Designing a nanobody against an acidic helix of an ABC transporter periplasmic subunit

A surface rich in glutamate poses a chemical problem: carboxylates are well solvated, and a binder that covers them must replace the water it displaces. The site considered here was such a surface, an acidic helix bordered by a strand and loops carrying both charged and nonpolar side chains. It belongs to a family 3 periplasmic subunit of an ABC-type transporter from Gemmatimonadaceae.

Target sequence: MDSKAFARALLACGALACSLPRDADGTLDRARHGTLRVGAFANPPWVIDTLGTLDGVEVRLVTDLARGLGARVTWIRKPEAELMEALHERELDLVVGGLTAAEPWAKQVAFTHPYHVDTVGVGVMPGAVTRTVVRQHVLAVAKGENAWLVHVERFLRARRPTIPAEMRSAGS

Starting nanobody: EVQLVESGGGLVQAGGSLGLSCSASGLTVSTTANGWYRQAPGKQREFVARISRSGLTVYADTVKGRFTISRDNAKNTVYLQMNSLKPEDTAVYYCSSSPTISYDYWGQGTLVTVSS

A model of the two together, with the target as the first chain:
């Protein structure tokens, strides 16, 4: 009797444990009640850098994300290419700056699922829209930090209903 | 003490080529990220090229396809090969070495002048 119940319990526990996301470098555990290293590059309205004062939709999202973790944010303000290089080298935990899923970094970093989708008009003549482009906005994390990635995605999903209003507010 | 010394700057005609070198002492270039930046008169310093500790190279859009960063670990030296030079490439070029993303060492710079 006990051997069959033991075998079933082992199978159930093994399946659950194997499905849990993990961080290769423990990013989520390190961020909780610790420091979150965030790269930001200027791209209004997502990141606005006015003489070293950061604001914008994605700066506010990061601030709220860090608050929920009990983390302090250390901001590193550099051009996109330098921040993405640093993220690939695992010197940062997160990069923000209005990134889209179309960015050419997908082999070097991991993108969240899109948290916001918008459209922009593209035309060959001023004031004329000849086609639209759908942009899928993402944040970037280091590859292999899968528990961290999932945590960020869950946070962003909860904030999706408020994003349109935040975008209008940052634009003003 | 950390020192970065740039060399190879000079006057070159548009369309020409020039190679810059950055010799490091007091740190090991193979264990840092290394970069080149430039500053034209009256402008802010701007990013040109960077090579990570793992060898990933990244470039400013204005120089992609024309400039190449490389590193010789045995000589503890970083290079910038500049081809198809334009007058707008005229600047003082600075080498950097970064043990972390938050901390940079800088050289004193070498002047590159591209005549039209």
């Amino acid at each position: 009797m006990d051997s069959k119940a033991f075998a079933r319990a082992l199978l159930a526990c093994g399946a659950l444990a194997c499905s849990l996301p993990r961080d290769a470098d423990g990013t989520l555990d390190r961020a909780r009640h610790g420091t979150l290293r965030v790269g930001a590059f200027a791209n209004p309205p997502w990141v606005i850098d006015t003489l070293g004062t950061l604001d914008g939709v994605e700066v506010r999202l990061v601030t709220d994300l860090a608050r929920g973790l009990g983390a302090r944010v250390t901001w590193i303000r550099k051009p996109e290419a330098e921040l993405m290089e640093a993220l690939h080298e695992r010197e940062l935990d997160l990069v923000v700056g209005g990134l889209t899923a179309a960015e050419p970094w997908a082999k070097q970093v991991a993108f969240t699922h899109p948290y916001h989708v918008d459209t922009v008009g593209v035309g060959v003549m001023p004031g004329a829209v000849t086609r639209t482009v759908v942009r899928q906005h993402v944040l970037a994390v280091a590859k292999g930090e899968n528990a961290w990635l999932v945590h960020v995605e869950r946070f962003l999903r909860a904030r999706r209903p408020t994003i349109p209003a935040e975008m209008r507010s940052a634009g003003s | 003490e950390v020192q970065l010394v740039e060399s190879g700057g000079g006057l070159v005609q548009a369309g020409g080529s020039l190679g810059l070198s950055c010799s490091a002492s007091g740190l090991t270039v193979s264990t840092t990220a290394n970069g080149w930046y430039r500053q034209a008169p009256g402008k802010q310093r701007e990013f040109v090229a960077r090579i990570s500790r793992s060898g990933l190279t990244v470039y400013a859009d204005t120089v992609k396809g024309r400039f190449t960063i490389s590193r010789d670990n045995a000589k503890n030296t970083v290079y910038l090969q500049m081809n198809s030079l334009k007058p707008e490439d005229t600047a003082v070029y600075y080498c950097s070495s970064s043990p972390t993303i938050s901390y940079d060492y800088w050289g004193q710079g070498t002047l590159v002048t591209v005549s039209s």

Every structure and every statement about binding below came from computation rather than measurement. Residues are numbered sequentially along each chain, not by an antibody convention.

In the starting model, the binder's framework residues Tyr37 and Phe47 met target Glu82, while CDR2 lay along the helix, from Ala81 to Glu89. CDR3 reached target Ile76, Lys78 and Glu91. Each variant was built on, and compared with, the best design so far, called the template.

1. R50K + T100D was superior by the score. In CDR2, Arg50 had formed salt bridges with target Glu82 and Glu85, whereas Lys50 bridged only to Glu82, and binder Phe47 lost its contact with target Ala81. In CDR3, Asp100 merely grazed target Glu91, as threonine had. These contacts did not explain the gain, and neither substitution could be credited alone. Both entered the template.

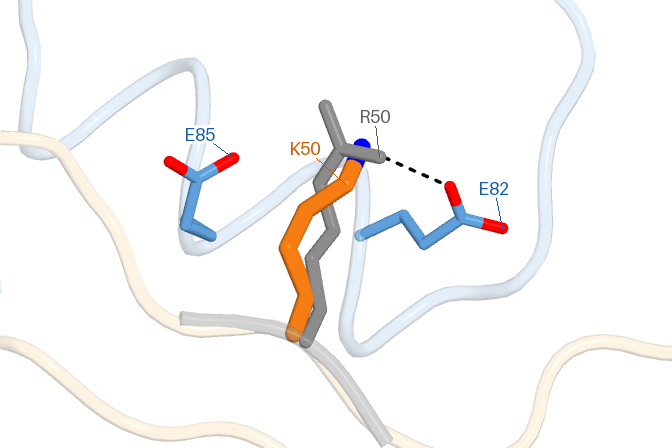
R50K beside target Glu82 and Glu85, with the old side chain gray, the new one orange and target residues blue. Only one of the repeated predictions is pictured each time, with dashes for its possible hydrogen bonds; the text counts only contacts that most of the models share.

2. With S102F, predicted affinity rose. Ser102 in CDR3 had made no persistent contact, but the phenyl ring lay against target Arg37, Thr74, Ile76 and Leu92. The neighboring binder residue, Ile101, traded its packing against target Glu91 for contact with Leu92. The likely benefit was burial of nonpolar surface that serine was too small and polar to cover. Phe102 was retained.

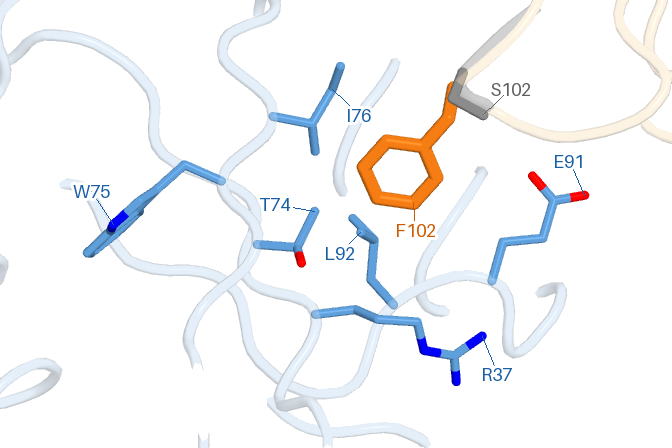
S102F with target Arg37, Thr74, Trp75, Ile76, Glu91 and Leu92.

3. S54R produced a large predicted loss. Ser54 in CDR2 had hydrogen-bonded to target Glu89, and with arginine there the binder could not be placed reliably. A cation might seem a natural partner for glutamate, but its long side chain probably could not reproduce the close geometry of the hydroxyl. The template kept serine.

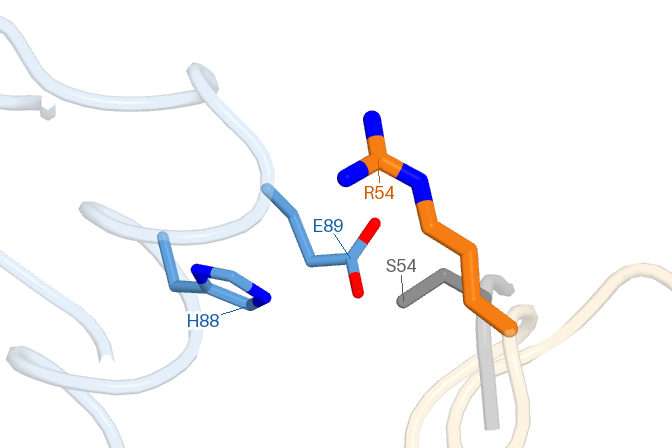
S54R near target His88 and Glu89.

4. A33S + Y59F was predicted to stabilize the complex. Ala33 in CDR1 had only brushed target Glu85, whereas Ser33 hydrogen-bonded to it. Position 59 in CDR2 stayed at the margin of target Ala81 with either ring, and binder Asp100 settled against target Glu91. Giving a carboxylate a new donor at little cost in bulk was a plausible source of the gain, although the substitutions were not tested separately. Both were carried forward.

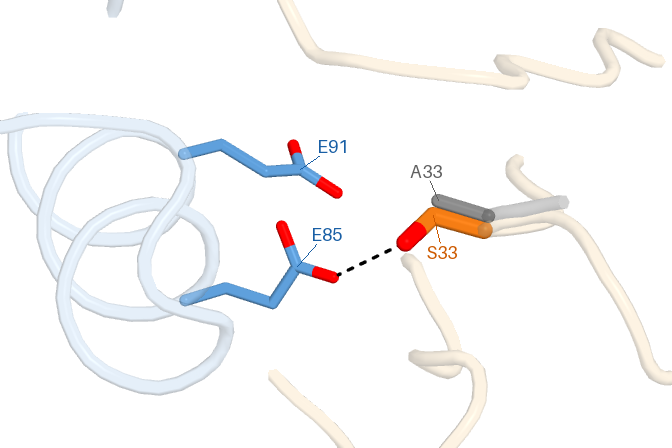
A33S with target Glu85 and Glu91.

5. S54E was far inferior by the score and was discarded. Glutamate replaced the binder's hydrogen-bond donor to target Glu89 with a like charge, and no dependable binding mode emerged. Repulsion may have contributed, but arginine had also fared badly here. The simpler inference was that position 54 needed a short donor, rather than a particular charge.

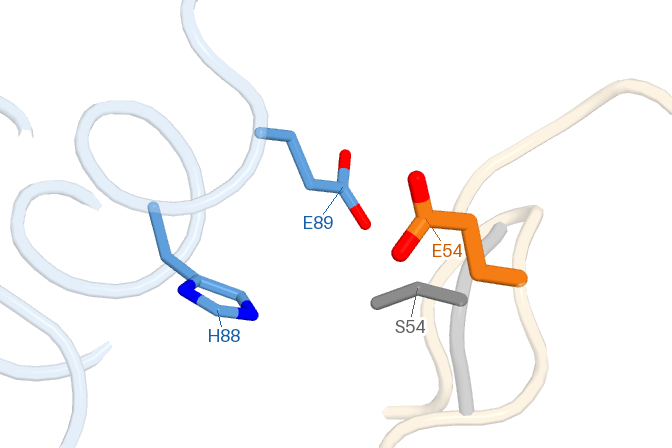
S54E near target His88 and Glu89.

6. D104E left predicted affinity essentially unchanged. Both acids at this CDR3 position formed a salt bridge with target Lys78. The extra methylene also brought the carboxylate near target Glu82, which may have offset any advantage of longer reach. Asp104 remained in the template.

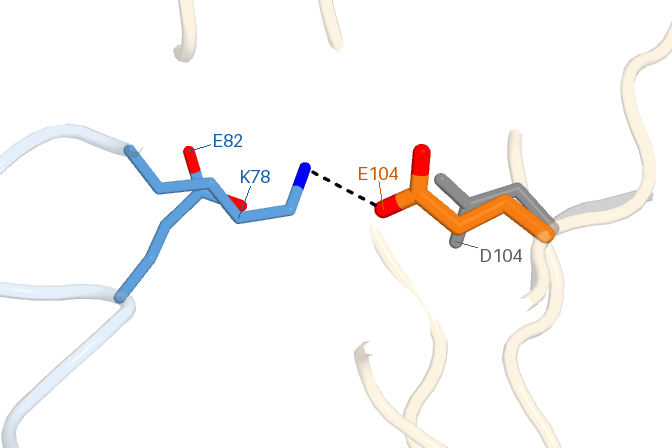
D104E with target Lys78 and Glu82.

7. S52I + L56P was predicted to destabilize the complex severely. In CDR2, Ser52 had hydrogen-bonded to target Glu89, and Leu56 had rested on target Glu85, His88 and Gln108. Ile52, which has no hydroxyl, lay instead against Ala81, Glu82 and Glu85, while Pro56 made no lasting contact. The binder shifted, losing the hydrogen bonds from its Ser33 and Tyr37 and bringing its Lys50 near target Lys78. New contacts, including a salt bridge from binder Arg53 to Glu89, evidently did not compensate, and the pair was dropped.

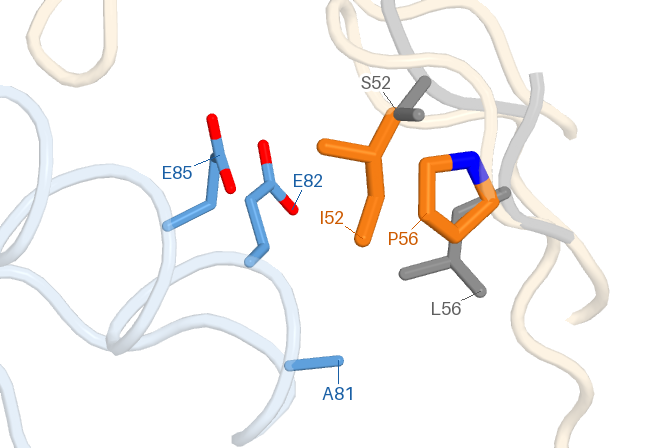
S52I + L56P with target Ala81, Glu82 and Glu85, the old binder overlaid on the new pose.

8. Predicted affinity fell sharply with S52T + F59Y. No reliable complex was obtained, and the template stood. Tyrosine at binder position 59 had been compatible with the earlier complexes, so suspicion fell mainly on Thr52. Threonine keeps a hydroxyl, but its added methyl group may not have fitted where serine sat against target Glu85 and Glu89.

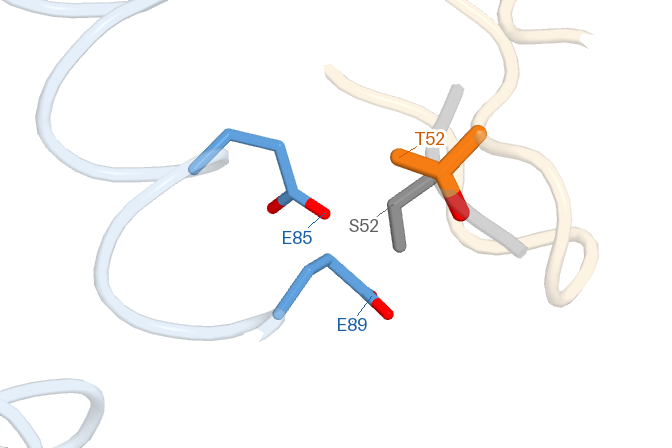
S52T beside target Glu85 and Glu89.

9. D100R + I101T brought a large predicted loss. Ile101 in CDR3 had nestled among target Ile76, Lys78, Leu83, Ala86 and Leu92. Thr101 kept the backbone hydrogen bond to target Glu91 and added another bond to that residue, but gave up the packing; binder Phe102 also lost contact with target Arg37 and Leu92. Arg100 only skimmed Glu91, despite its complementary charge. Disruption of the nonpolar cluster was the likeliest cause, and neither substitution was kept.

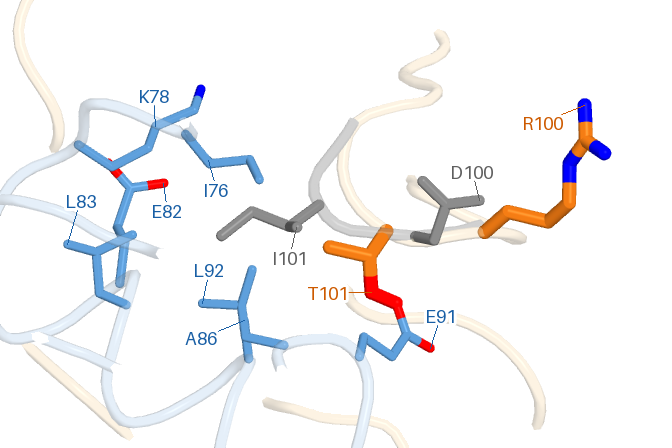
D100R + I101T with target Ile76, Lys78, Leu83, Ala86, Glu91 and Leu92.

10. S52R + L56T ranked far below the template by the score and was set aside. The variant had no well-defined placement, so its contacts could not be read. Arginine may have crowded the space that Ser52 occupied beside target Glu85 and Glu89, while threonine offered less nonpolar surface than Leu56 to target His88 and Gln108. Either could have been responsible.

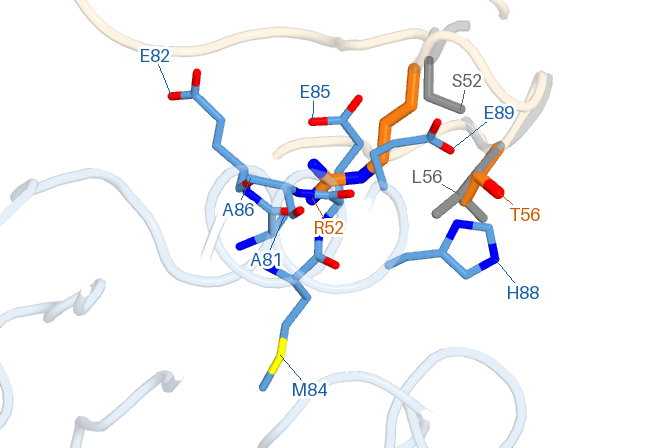
S52R + L56T overlaid on the earlier pose, with target Glu85, His88 and Glu89 among the residues drawn.

11. For R53F + S54A, predicted affinity dropped steeply. These CDR2 substitutions removed both the salt bridge from Arg53 to target Glu91 and the hydroxyl that bonded to target Glu89. The modelled binding mode became uncertain, as might be expected if carboxylates were left facing nonpolar groups. The result suggested that small size alone was insufficient at position 54, though Phe53 confounded that reading. The template was unchanged.

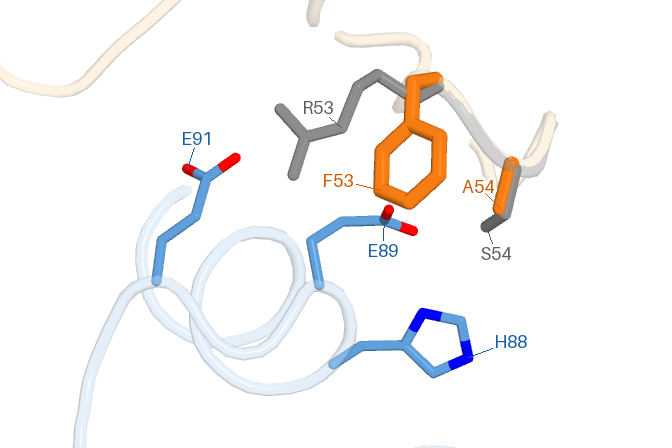
R53F + S54A overlaid on the earlier pose, with target His88, Glu89 and Glu91.

12. S33K + V58E was predicted to weaken the complex greatly and was not adopted. Ser33 had bonded to target Glu85, and Val58 in CDR2 had fitted against target Ala81, Glu85 and Trp105. No trustworthy arrangement was found for the variant. Lysine may have been too long for the first site, and glutamate would have placed a charge against nonpolar groups and another acid at the second.

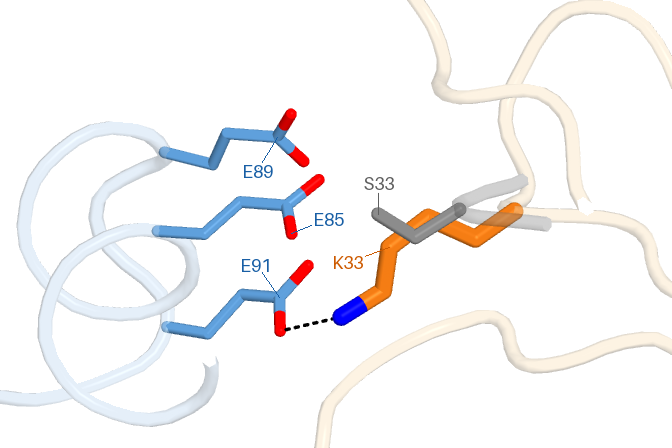
S33K with target Glu85, Glu89 and Glu91.

13. K50Y + S52N gave a large predicted loss, without a credible docked structure. Tyrosine could not preserve the salt bridge from binder Lys50 to target Glu82. Asparagine could donate a hydrogen bond, but perhaps not with the geometry that Ser52 presented to target Glu89. The two effects could not be separated, and the template kept both residues.

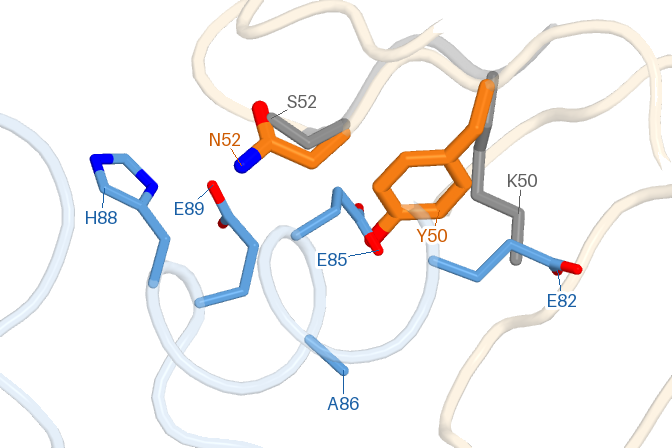
K50Y + S52N overlaid on the earlier pose, with target Glu82, Glu85 and Glu89 among the residues drawn.

14. L56F + V58I was inferior by the score. Phe56 reached target Trp105 but lost the contact leucine had made with target His88, while Ile58 left Trp105 and touched target Glu82. Binder Arg53 gained a salt bridge to target Glu89. Both substitutions preserved nonpolar character, so the loss probably reflected a poorer fit of the larger side chains. Leu56 and Val58 stayed.

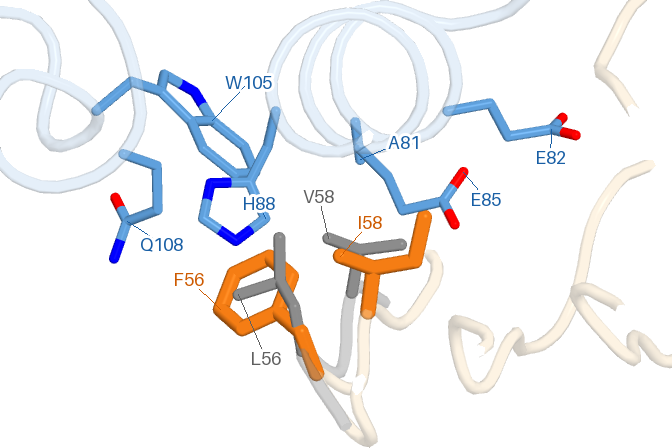
L56F + V58I with target Ala81, Glu82, Glu85, His88, Trp105 and Gln108.

15. Y103D + D104E yielded a predicted gain. Position 103 in CDR3 made no sustained target contact as either residue, and Glu104 again bridged to target Lys78 while approaching Glu82. Binder Asp100 eased away from target Glu91, and binder Lys50 came near Lys78. Because D104E alone had been neutral on this template, the gain seemed to require Asp103, by itself or in combination, although the contacts did not show why. Both substitutions were kept.

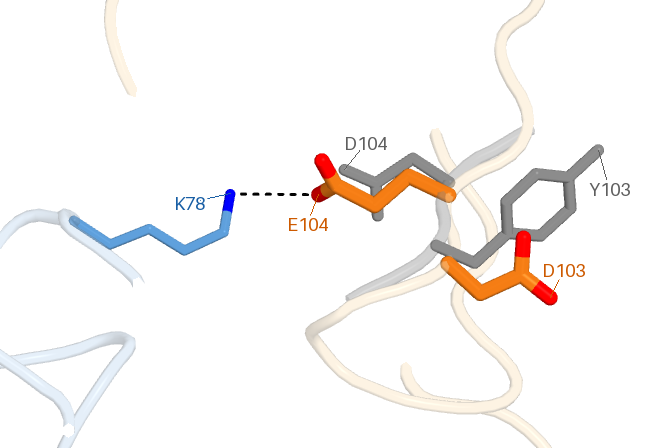
Y103D + D104E with target Lys78.

Variant 15 was the best design overall. It carried A33S + R50K + Y59F + T100D + S102F + Y103D + D104E, was far superior to the starting nanobody by the score, and had a confidently modelled interface.

Final nanobody: EVQLVESGGGLVQAGGSLGLSCSASGLTVSTTSNGWYRQAPGKQREFVAKISRSGLTVFADTVKGRFTISRDNAKNTVYLQMNSLKPEDTAVYYCSSSPDIFDEYWGQGTLVTVSS

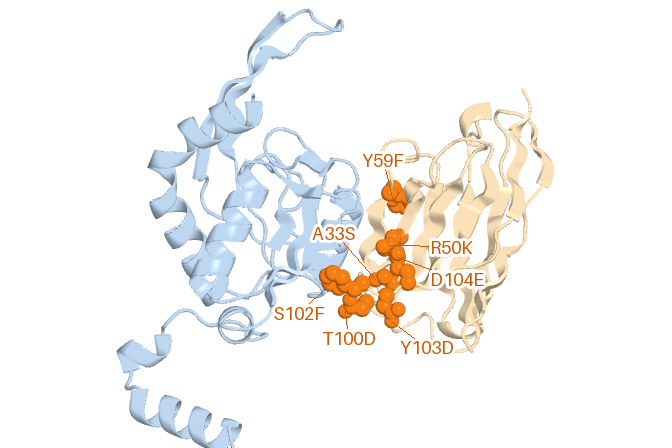
The final complex, with the target pale blue, the binder pale orange and side chains that differ from the start as orange spheres.

Along the acidic helix, the predictions favored compact hydrogen-bond donors: binder Ser33 for target Glu85, and Ser52 and Ser54 for target Glu89. Binder Tyr37, Phe47 and Lys50 attended target Glu82, while Arg53 bridged to target Glu89 and Glu91. Either aspartate or glutamate at binder position 104 served target Lys78.

The flanks called for nonpolar side chains of suitable size. Binder Leu56 and Val58 fitted the region around target Ala81, His88 and Trp105, and Ile101 and Phe102 covered target Ile76 and Leu92, with Phe102 giving the clearest predicted gain from a single substitution. The predictions argued against long charged residues at position 54 and, less directly because the substitutions came in pairs, against enlarging Ser33 or Ser52, making positions 56, 58 or 101 polar, or adding bulk at 56 and 58. An opposite charge alone was not enough to suit these glutamates; the side chain apparently also had to fit.